# Reshaping a minibinder along a transposase helix

A lone tryptophan stands near one end of the binding site, a long helical stretch where leucines, isoleucines and tyrosines are interspersed with charged side chains. The target is a protein from the Terrabacteria group, classed under "transposase and inactivated derivatives", and the sequence used here may be just one domain of it.

Target sequence: MSVRKSYSPDFKTKIVLEILREEKTLAQLSSEYGVHTSQLKQWKKIALEGLPTLFTDEQRAIERMKKEYTKQSEELYAEIGRLTTQLAWLKKKCGLATEP

The design is a 93-residue minibinder with two helices.

Starting sequence: DEFLEEKLEYLIEFLRENAEEAEELEEYLEEREEKLEEGDDEEDEEDAEFAAFLKRQMKRVKRRMKKAIEKIEILIIFPKFLEDRDDRDRDRD

Computed backbone of the complex, before any changes:
Amino acid sequence: MSVRKSYSPDFKTKIVLEILREEKTLAQLSSEYGVHTSQLKQWKKIALEGLPTLFTDEQRAIERMKKEYTKQSEELYAEIGRLTTQLAWLKKKCGLATEP
Amino acid sequence: DEFLEEKLEYLIEFLRENAEEAEELEEYLEEREEKLEEGDDEEDEEDAEFAAFLKRQMKRVKRRMKKAIEKIEILIIFPKFLEDRDDRDRDRD
Repeated sequence: MSVRKSYSPDFKTKIVLEILREEKTLAQLSSEYGVHTSQLKQWKKIALEGLPTLFTDEQRAIERMKKEYTKQSEELYAEIGRLTTQLAWLKKKCGLATEP
Repeated sequence: DEFLEEKLEYLIEFLRENAEEAEELEEYLEEREEKLEEGDDEEDEEDAEFAAFLKRQMKRVKRRMKKAIEKIEILIIFPKFLEDRDDRDRDRD
């Protein structure tokens, strides 16, 4: 292959979380997301090897994860609001640019 | 809970529809830009530059919407992952 696919950290994280829930097989996830099972196995391995570093204090780690979830939610809602407004403006300008 | 998940899934579909619309408008603007560039009139050239500007902004909005979808998918899964972990800890007691 002359070009390798690049996957975002959020995409890899989503899929690893689905792997760890064990509700779908690696083959099912590979088919659903179009990612080779060898890559899914590697992403799972990297995540599991990195997990212990998050648990220097289990209670604090859980609280930190909950705070990050709330922060990400708030930032996401703000971003969606900005995107909706920007699209509405662009659609209006497209109408002006095309002249009815 | 179940209401939160339903809201997040609605936002994913909302963003998918808007990203598709942005893509369609991007294609429209590309065709309009090309048509206006065939003219040699000063007004057509200015309109072509504006179409190109709008096209670039549509592409950026589309990209940001797709990234937002990825983040929403994490927000749906993460509480479920924590729930499964709590069940395992309870079974140890």

All structures here are predicted, and the effect of each change is inferred from a computed rating of the interface, with nothing measured. Each round makes several binder substitutions at once in the parent sequence, the best design so far, and is judged against it.

## Round 1

Leu29→Glu + Ala68→Gly + Phe78→Tyr sharply reduces predicted binding. In the parent sequence, binder Leu29 rests against target Cys94, Ala68 grazes target Leu76, and Phe78 meets target Met65. The variant cannot be placed reliably, so its contacts are unknown. A charge at a nonpolar contact and a flexible glycine within a helix are both plausible liabilities.

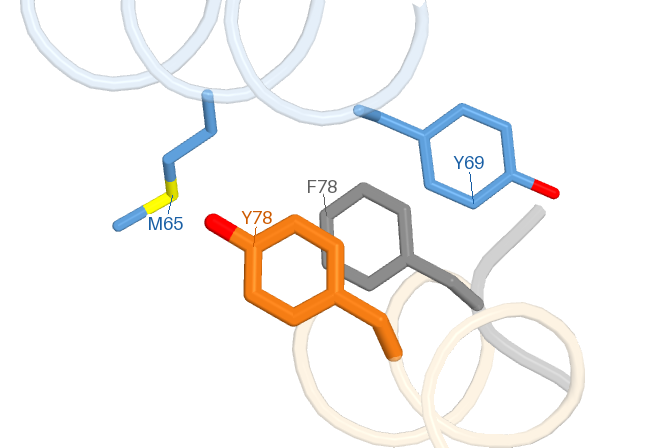
Phe78→Tyr near target Met65 and Tyr69, with the old side chain gray, the new one orange and target residues blue, as in all close-ups. In every panel, a dashed line is a polar contact in that particular model; the text counts only contacts that most of the models share.

## Round 2

With Lys71→Arg + Ile77→Asn + Phe78→Met, predicted binding is essentially unchanged. Binder position 71 trades a salt bridge to target Asp10 for one to Glu75, also hydrogen bonding to target Gln72 and touching Leu76. Asn77 gives up the isoleucine's contacts with target Lys14 and Leu17, while position 78 moves from target Met65 to Tyr69. Gains and losses may cancel, and the parent sequence stays.

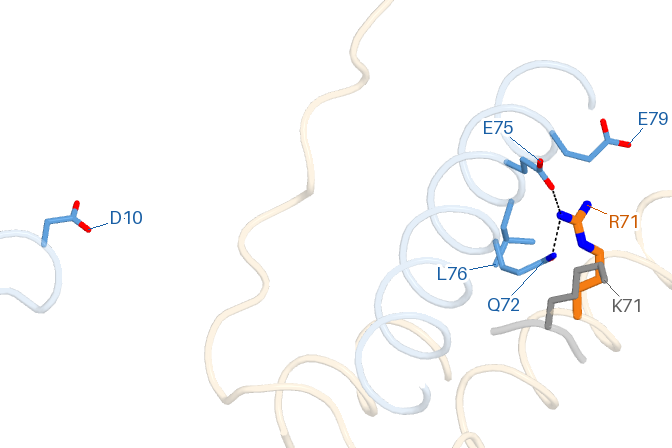
Lys71→Arg among target Asp10, Gln72, Glu75, Leu76 and Glu79.

## Round 3

Glu73→Arg + Pro79→Leu + Leu82→Ile + Asp86→Glu is superior by the score and becomes the parent sequence. Binder Leu82 only skimmed target Met65, whereas Ile82 settles against both Met65 and Lys66. Asp86 had no stable partner, but the longer Glu86 lies against target Ile62 and forms a salt bridge with Lys66.

Binder Leu79 keeps the proline's contact with target Tyr69, and Arg73 loses the glutamate's salt bridge to target Lys14. The new grip around target Lys66 is a likely source of the gain, though no substitution is tested alone.

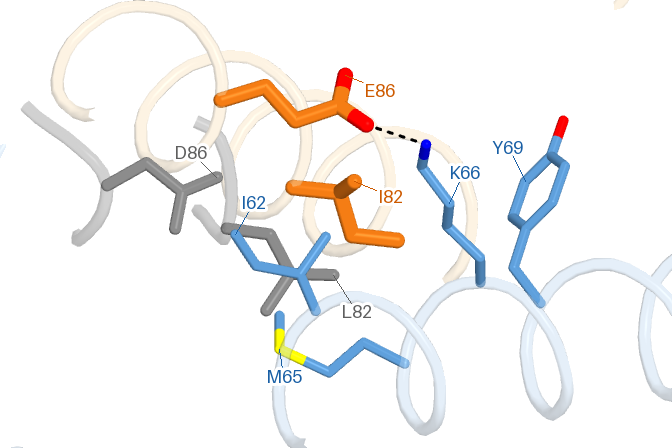
Leu82→Ile and Asp86→Glu by target Ile62, Met65, Lys66 and Tyr69, with the old binder overlaid on the new pose.

## Round 4

Asn18→Asp + Leu29→Phe + Phe50→Tyr is predicted to be harmful. Binder positions 18 and 29 still meet target Leu87 and Cys94, respectively, but Tyr50 only brushes target Lys93, where phenylalanine sat firmly. Binder Leu25 and Leu54 also lose their respective contacts with target Lys91 and Lys93. Looser packing against the hydrocarbon stems of these lysines may explain the decline.

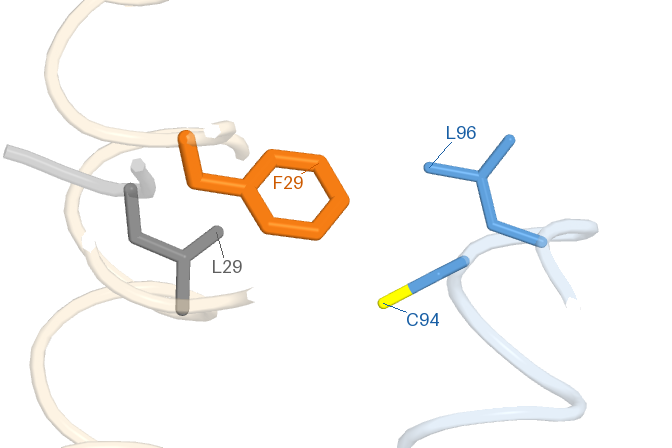
Leu29→Phe beside target Cys94 and Leu96.

## Round 5

After Glu21→Asp + Gln57→Ile + Leu75→Phe, predicted binding is greatly reduced. Yet all three binder positions keep their partners: Asp21 pairs with target Lys91, Ile57 meets target Leu90, and Phe75 lies against target Tyr69, Gln72 and Ser73. The contacts do not explain the drop, a reminder that having the same neighbors does not guarantee the same fit.

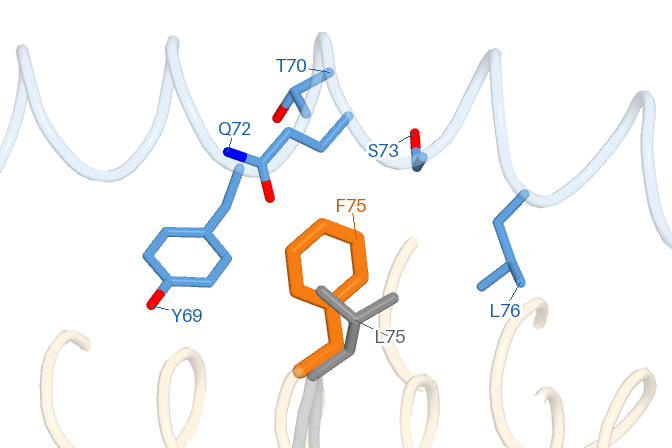
Leu75→Phe amid target Tyr69, Thr70, Gln72, Ser73 and Leu76.

## Round 6

Leu8→Phe + Arg64→Lys + Leu75→Ala + Glu86→Leu is far inferior by the score. Binder Lys64 still touches target Leu83 but lacks the arginine's salt bridge to Glu79 and hydrogen bond to Gln86. Arginine's broad, forked tip can engage several partners in a way that lysine's single amine often cannot.

Binder Ala75 retains only target Tyr69 of the leucine's three partners, and Leu86 keeps target Ile62 but cannot form the salt bridge to Lys66. Phe8, like the leucine before it, makes only glancing contact. The losses probably add up.

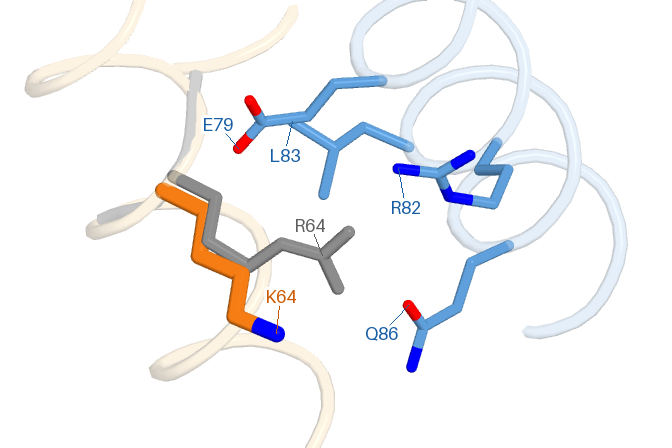
Arg64→Lys facing target Glu79, Arg82, Leu83 and Gln86.

## Round 7

Phe14→Tyr + Leu29→Glu + Glu86→Lys is predicted to be very harmful, and no dependable pose emerges. Binder Phe14 had lightly touched target Ile80 and Thr84. Glu29 again replaces the nonpolar partner of target Cys94, while Lys86 puts a positive charge where glutamate paired with target Lys66. Either new charge could be responsible.

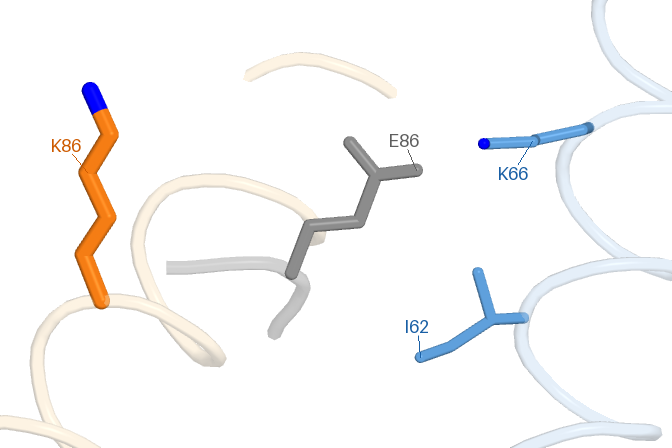
Glu86→Lys near target Ile62 and Lys66, with the variant overlaid on the parent pose.

## Round 8

Leu25→Ile + Ile77→Thr + Leu79→Ile appears harmless in the prediction, but does not displace the parent sequence. Binder Ile25 preserves the contacts with target Lys91 and Leu96, and Ile79 preserves the one with target Tyr69. Thr77 surrenders only a faint touch on target Leu17. These sites seem to accept a change in side-chain branching.

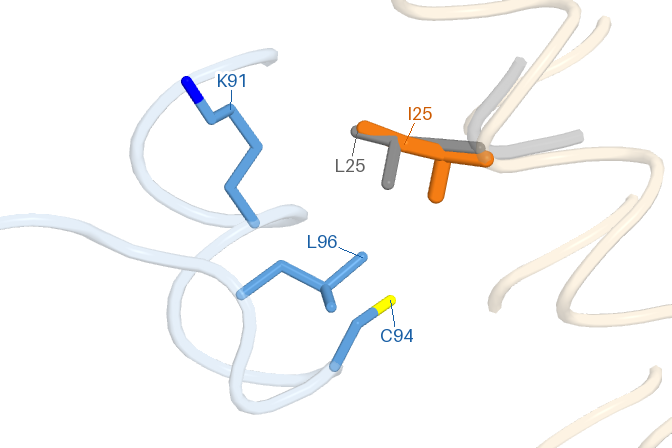
Leu25→Ile next to target Lys91, Cys94 and Leu96.

## Round 9

Tyr28→Phe + Ile72→Leu + Glu83→Asp leaves predicted binding about where it was, so the parent sequence stands. Binder Leu72 reaches target Ile80 as well as Leu76, and binder Lys7 and Leu8 settle onto target Tyr77. Meanwhile, position 28 slips from target Leu96 to a slight contact with Cys94. Position 83 has no lasting partner in either form. Extra contacts need not bring a net gain.

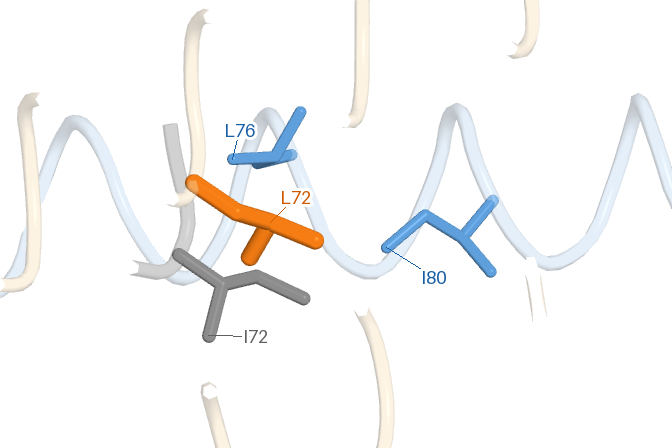
Ile72→Leu against target Leu76 and Ile80.

## Round 10

For Leu54→Tyr + Ile77→Pro + Phe81→Lys, the score is about level and the parent sequence is retained. Binder Tyr54 adds target Leu90 to the leucine's partners, Lys93 and Cys94, so an aromatic ring can fit here. Lys81 keeps target Met65 but loses Leu51. Pro77 drops a marginal contact with target Leu17, and the package is tolerated despite proline's tendency to disturb helices.

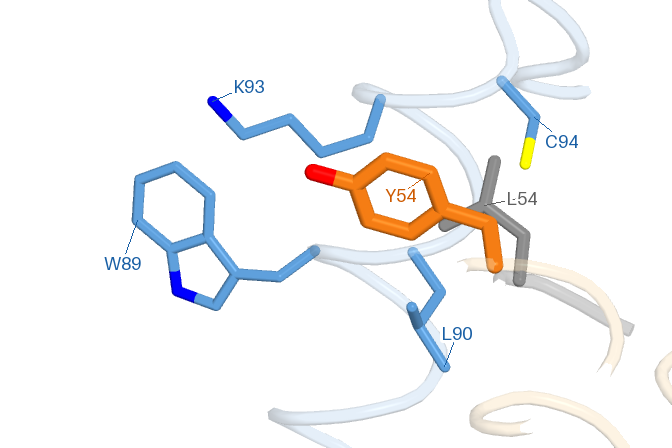
Leu54→Tyr by target Trp89, Leu90, Lys93 and Cys94.

## Round 11

Predicted binding is severely reduced by Glu21→Pro + Ala22→Glu + Leu54→Pro, with no trustworthy complex to inspect. Proline cannot supply binder Glu21's salt bridge to target Lys91, and Glu22 adds a charge where alanine grazed target Leu87. Pro54 replaces a leucine lying against target Lys93 and Cys94. Proline also lacks a backbone amide hydrogen, so both helices may be distorted where they meet the target.

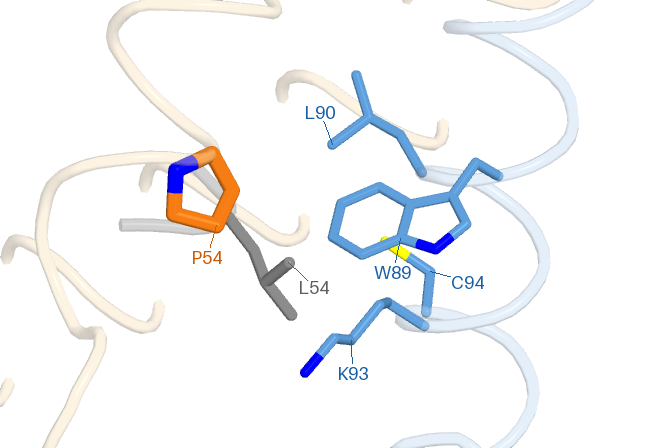
Leu54→Pro near target Trp89, Leu90, Lys93 and Cys94.

## Round 12

Leu4→Gln + Leu15→Phe + Asn18→Lys is inferior by the score. Binder Gln4 turns a faint contact with target Tyr69 into a hydrogen bond, and Phe15 spreads from target Ile80 onto Leu83. Lys18 keeps the contact with target Leu87 but brings a positive charge close to target Lys91. Repulsion may outweigh the gains, although the bulkier Phe15 could also fit less comfortably.

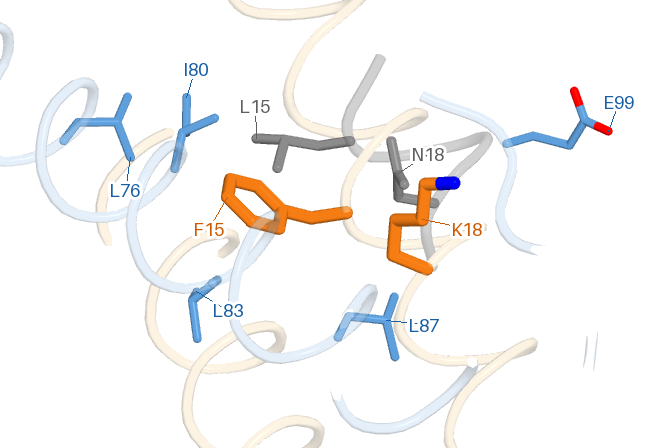
Leu15→Phe and Asn18→Lys with target Leu76, Ile80, Leu83, Leu87 and Glu99.

## Round 13

Leu4→Ile + Ala22→Gly + Arg32→Ile proves very harmful in the prediction, leaving the pose uncertain. The old contacts offer little explanation: binder Leu4 and Ala22 only skim target Tyr69 and Leu87, respectively, and Arg32 has no steady partner. The damage may lie within the binder, since glycine, and to a lesser degree isoleucine, favors helices less than the residues replaced.

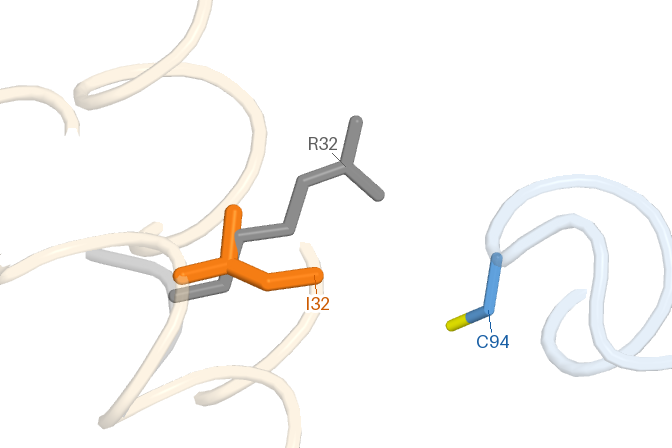
Arg32→Ile near target Cys94, with the variant overlaid on the parent pose.

## Round 14

With Tyr28→Gly + Leu54→Trp + Met65→Glu + Glu86→Tyr, predicted binding falls steeply and no credible pose is found. Binder Gly28 has no side chain to offer target Leu96, and Trp54 adds bulk beside target Lys93 and Cys94. Glu65 places a charge where methionine met target Leu83 and Leu87, while Tyr86 cannot form a salt bridge with target Lys66. The blame cannot be assigned to any one of them.

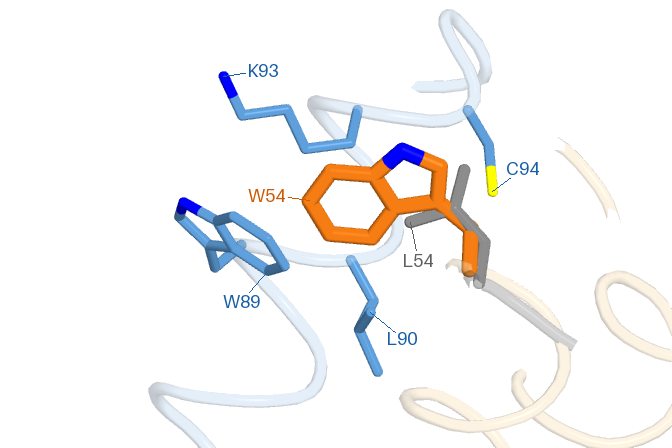
Leu54→Trp by target Trp89, Leu90, Lys93 and Cys94, with the variant overlaid on the parent pose.

## Round 15

Leu15→Ala + Met65→Tyr + Leu79→Pro is predicted to be neutral, and the parent sequence remains. Binder Ala15 nearly lets go of target Ile80. Tyr65 takes up that contact, keeps target Leu83, loses Leu87, and hydrogen bonds to Thr84, including its backbone. The large ring may compensate for the shrunken side chain on the other helix. Pro79 still meets target Tyr69, as in the starting design.

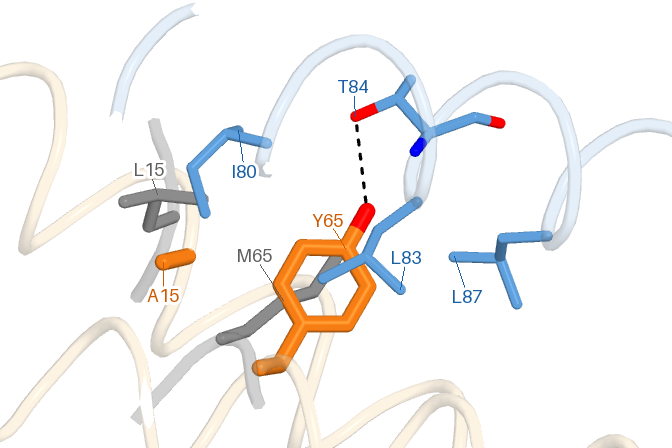
Met65→Tyr and Leu15→Ala around target Ile80, Leu83, Thr84 and Leu87.

## Round 16

Phe14→Leu + Leu54→Phe + Leu75→Ile + Arg85→Ala is much inferior by the score and yields no reliable pose. Binder Phe14 had only grazed the target, and position 54 accepted a similar ring in round 10. Suspicion falls more on Ile75, which reshapes the side chain nestled against target Tyr69, Gln72 and Ser73, and on Ala85, which cannot reproduce the arginine's salt bridge to target Glu58.

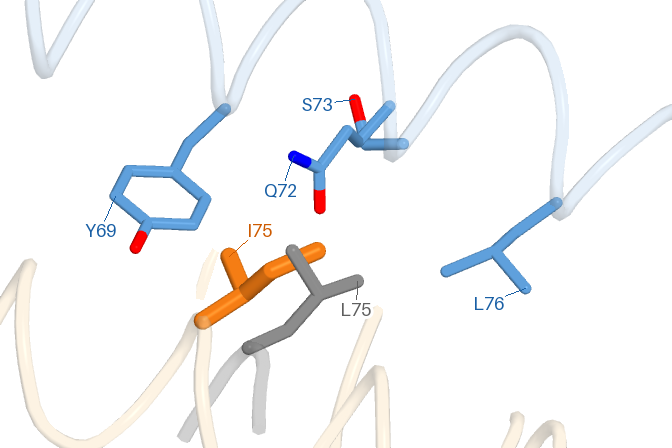
Leu75→Ile among target Tyr69, Gln72, Ser73 and Leu76.

## Round 17

Predicted binding is practically unchanged by Tyr28→Phe + Phe78→Trp + Phe81→Trp + Glu86→Asp, and none is carried forward. Binder Trp78 extends from target Glu68 across Met65, Tyr69 and Gln72. Trp81 keeps target Met65 while exchanging Leu51 for Ile62, and position 28 shifts from target Leu96 to Thr98. Asp86 loses target Ile62 but holds the salt bridge to Lys66, suggesting that either acid can serve here.

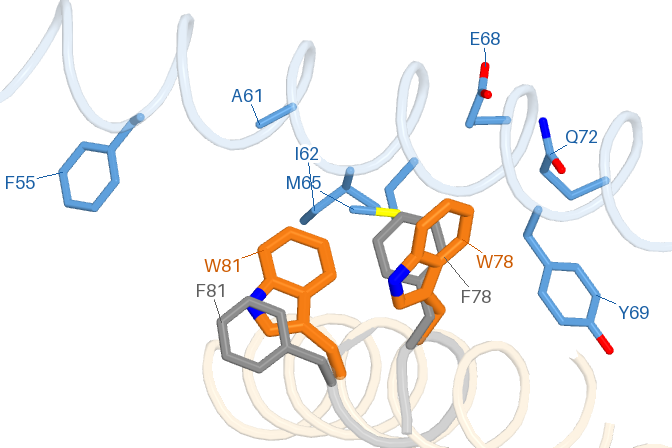
Phe78→Trp and Phe81→Trp with target Phe55, Ala61, Ile62, Met65, Glu68, Tyr69 and Gln72.

## Round 18

Leu4→Glu + Ile72→Leu + Lys80→Arg improves predicted binding, and all three enter the parent sequence. Where binder Leu4 merely brushed target Tyr69, Glu4 lies against it and hydrogen bonds to both Tyr69 and Tyr77. A carboxylate is well suited to accepting hydrogen bonds from tyrosine hydroxyls. Nearby, binder Lys7 meets target Tyr77 and Leu8 meets both rings.

Binder Leu72 again adds target Ile80 to Leu76, while position 80 remains without a steady partner. Because Leu72 also appeared in the neutral round 9, Glu4 is the more likely contributor, though it is not isolated.

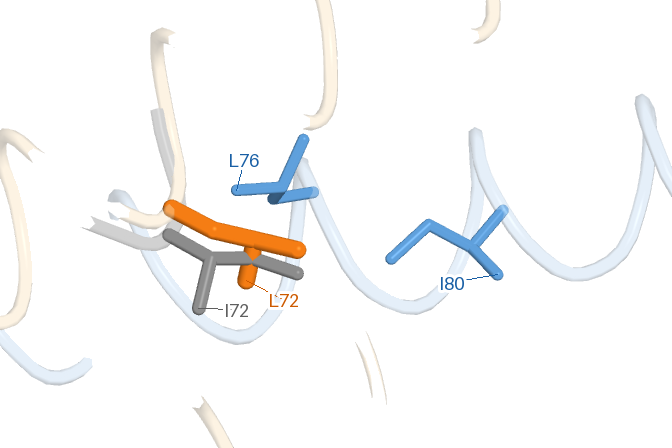
Ile72→Leu beside target Leu76 and Ile80.

## Round 19

Lys71→His + Leu72→Gln + Glu86→Arg + Asp89→Asn is predicted to be strongly harmful, and the pose shifts. Binder His71 leaves target Leu76 and only grazes Gln72, while binder Gln72 keeps target Leu76 but loses Ile80. Arg86 still meets target Ile62, but now faces Lys66 with a like charge. Position 89 stays marginal, and binder Glu4 and Leu8 lose their hold on target Tyr77. Charge repulsion and thinner nonpolar packing probably both contribute.

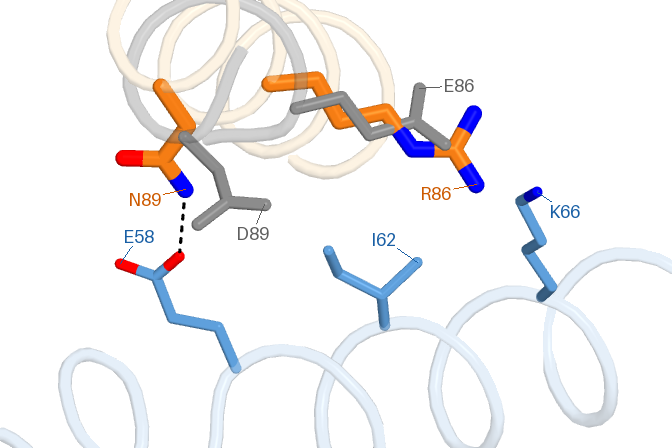
Glu86→Arg and Asp89→Asn near target Glu58, Ile62 and Lys66, with the old binder overlaid on the new pose.

## The resulting design

The best design is that of round 18, which is superior to the start by the score and has a confidently predicted interface. It carries Glu73→Arg + Pro79→Leu + Leu82→Ile + Asp86→Glu from round 3, together with Leu4→Glu + Ile72→Leu + Lys80→Arg.

Final sequence: DEFEEEKLEYLIEFLRENAEEAEELEEYLEEREEKLEEGDDEEDEEDAEFAAFLKRQMKRVKRRMKKAIEKLRILIIFLRFIEDREDRDRDRD

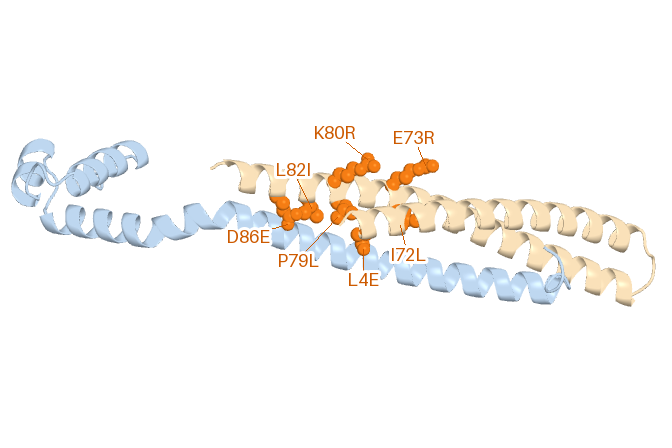
The final complex, with the target pale blue, the binder pale orange and side chains that differ from the start as orange spheres.

## What this target wants

The predictions favor two intact helices laying nonpolar side chains along the target helix. Binder Leu11, Leu15, Met65 and Leu72 cover the central strip of target Leu76, Tyr77, Ile80, Leu83 and Leu87. Binder Leu25, Leu29, Phe50, Phe53, Leu54 and Met58 surround the end from target Trp89 to Leu96, and Ile82 meets target Met65 and Lys66. Leucine appears preferred at binder position 75, beside target Tyr69: every variant replacing it fares much worse, though always alongside other changes.

The favored polar residues each answer a specific target group. Binder Glu4 accepts hydrogen bonds from target Tyr69 and Tyr77, and an acid at position 86 pairs with target Lys66. Binder Glu21 pairs with target Lys91, Arg85 with target Glu58, and Arg64 with target Glu79 and Gln86. Binder positions 77, 79 and 81 are more forgiving, and tyrosine can be accommodated at 54 or 65.

The predictions argue against positive charges facing target Lys66 or Lys91, acids at binder positions 29 and 65, and glycine or proline in the helical stretches that grip the target's middle and tryptophan end. Since every round combines substitutions, each of these preferences remains an inference.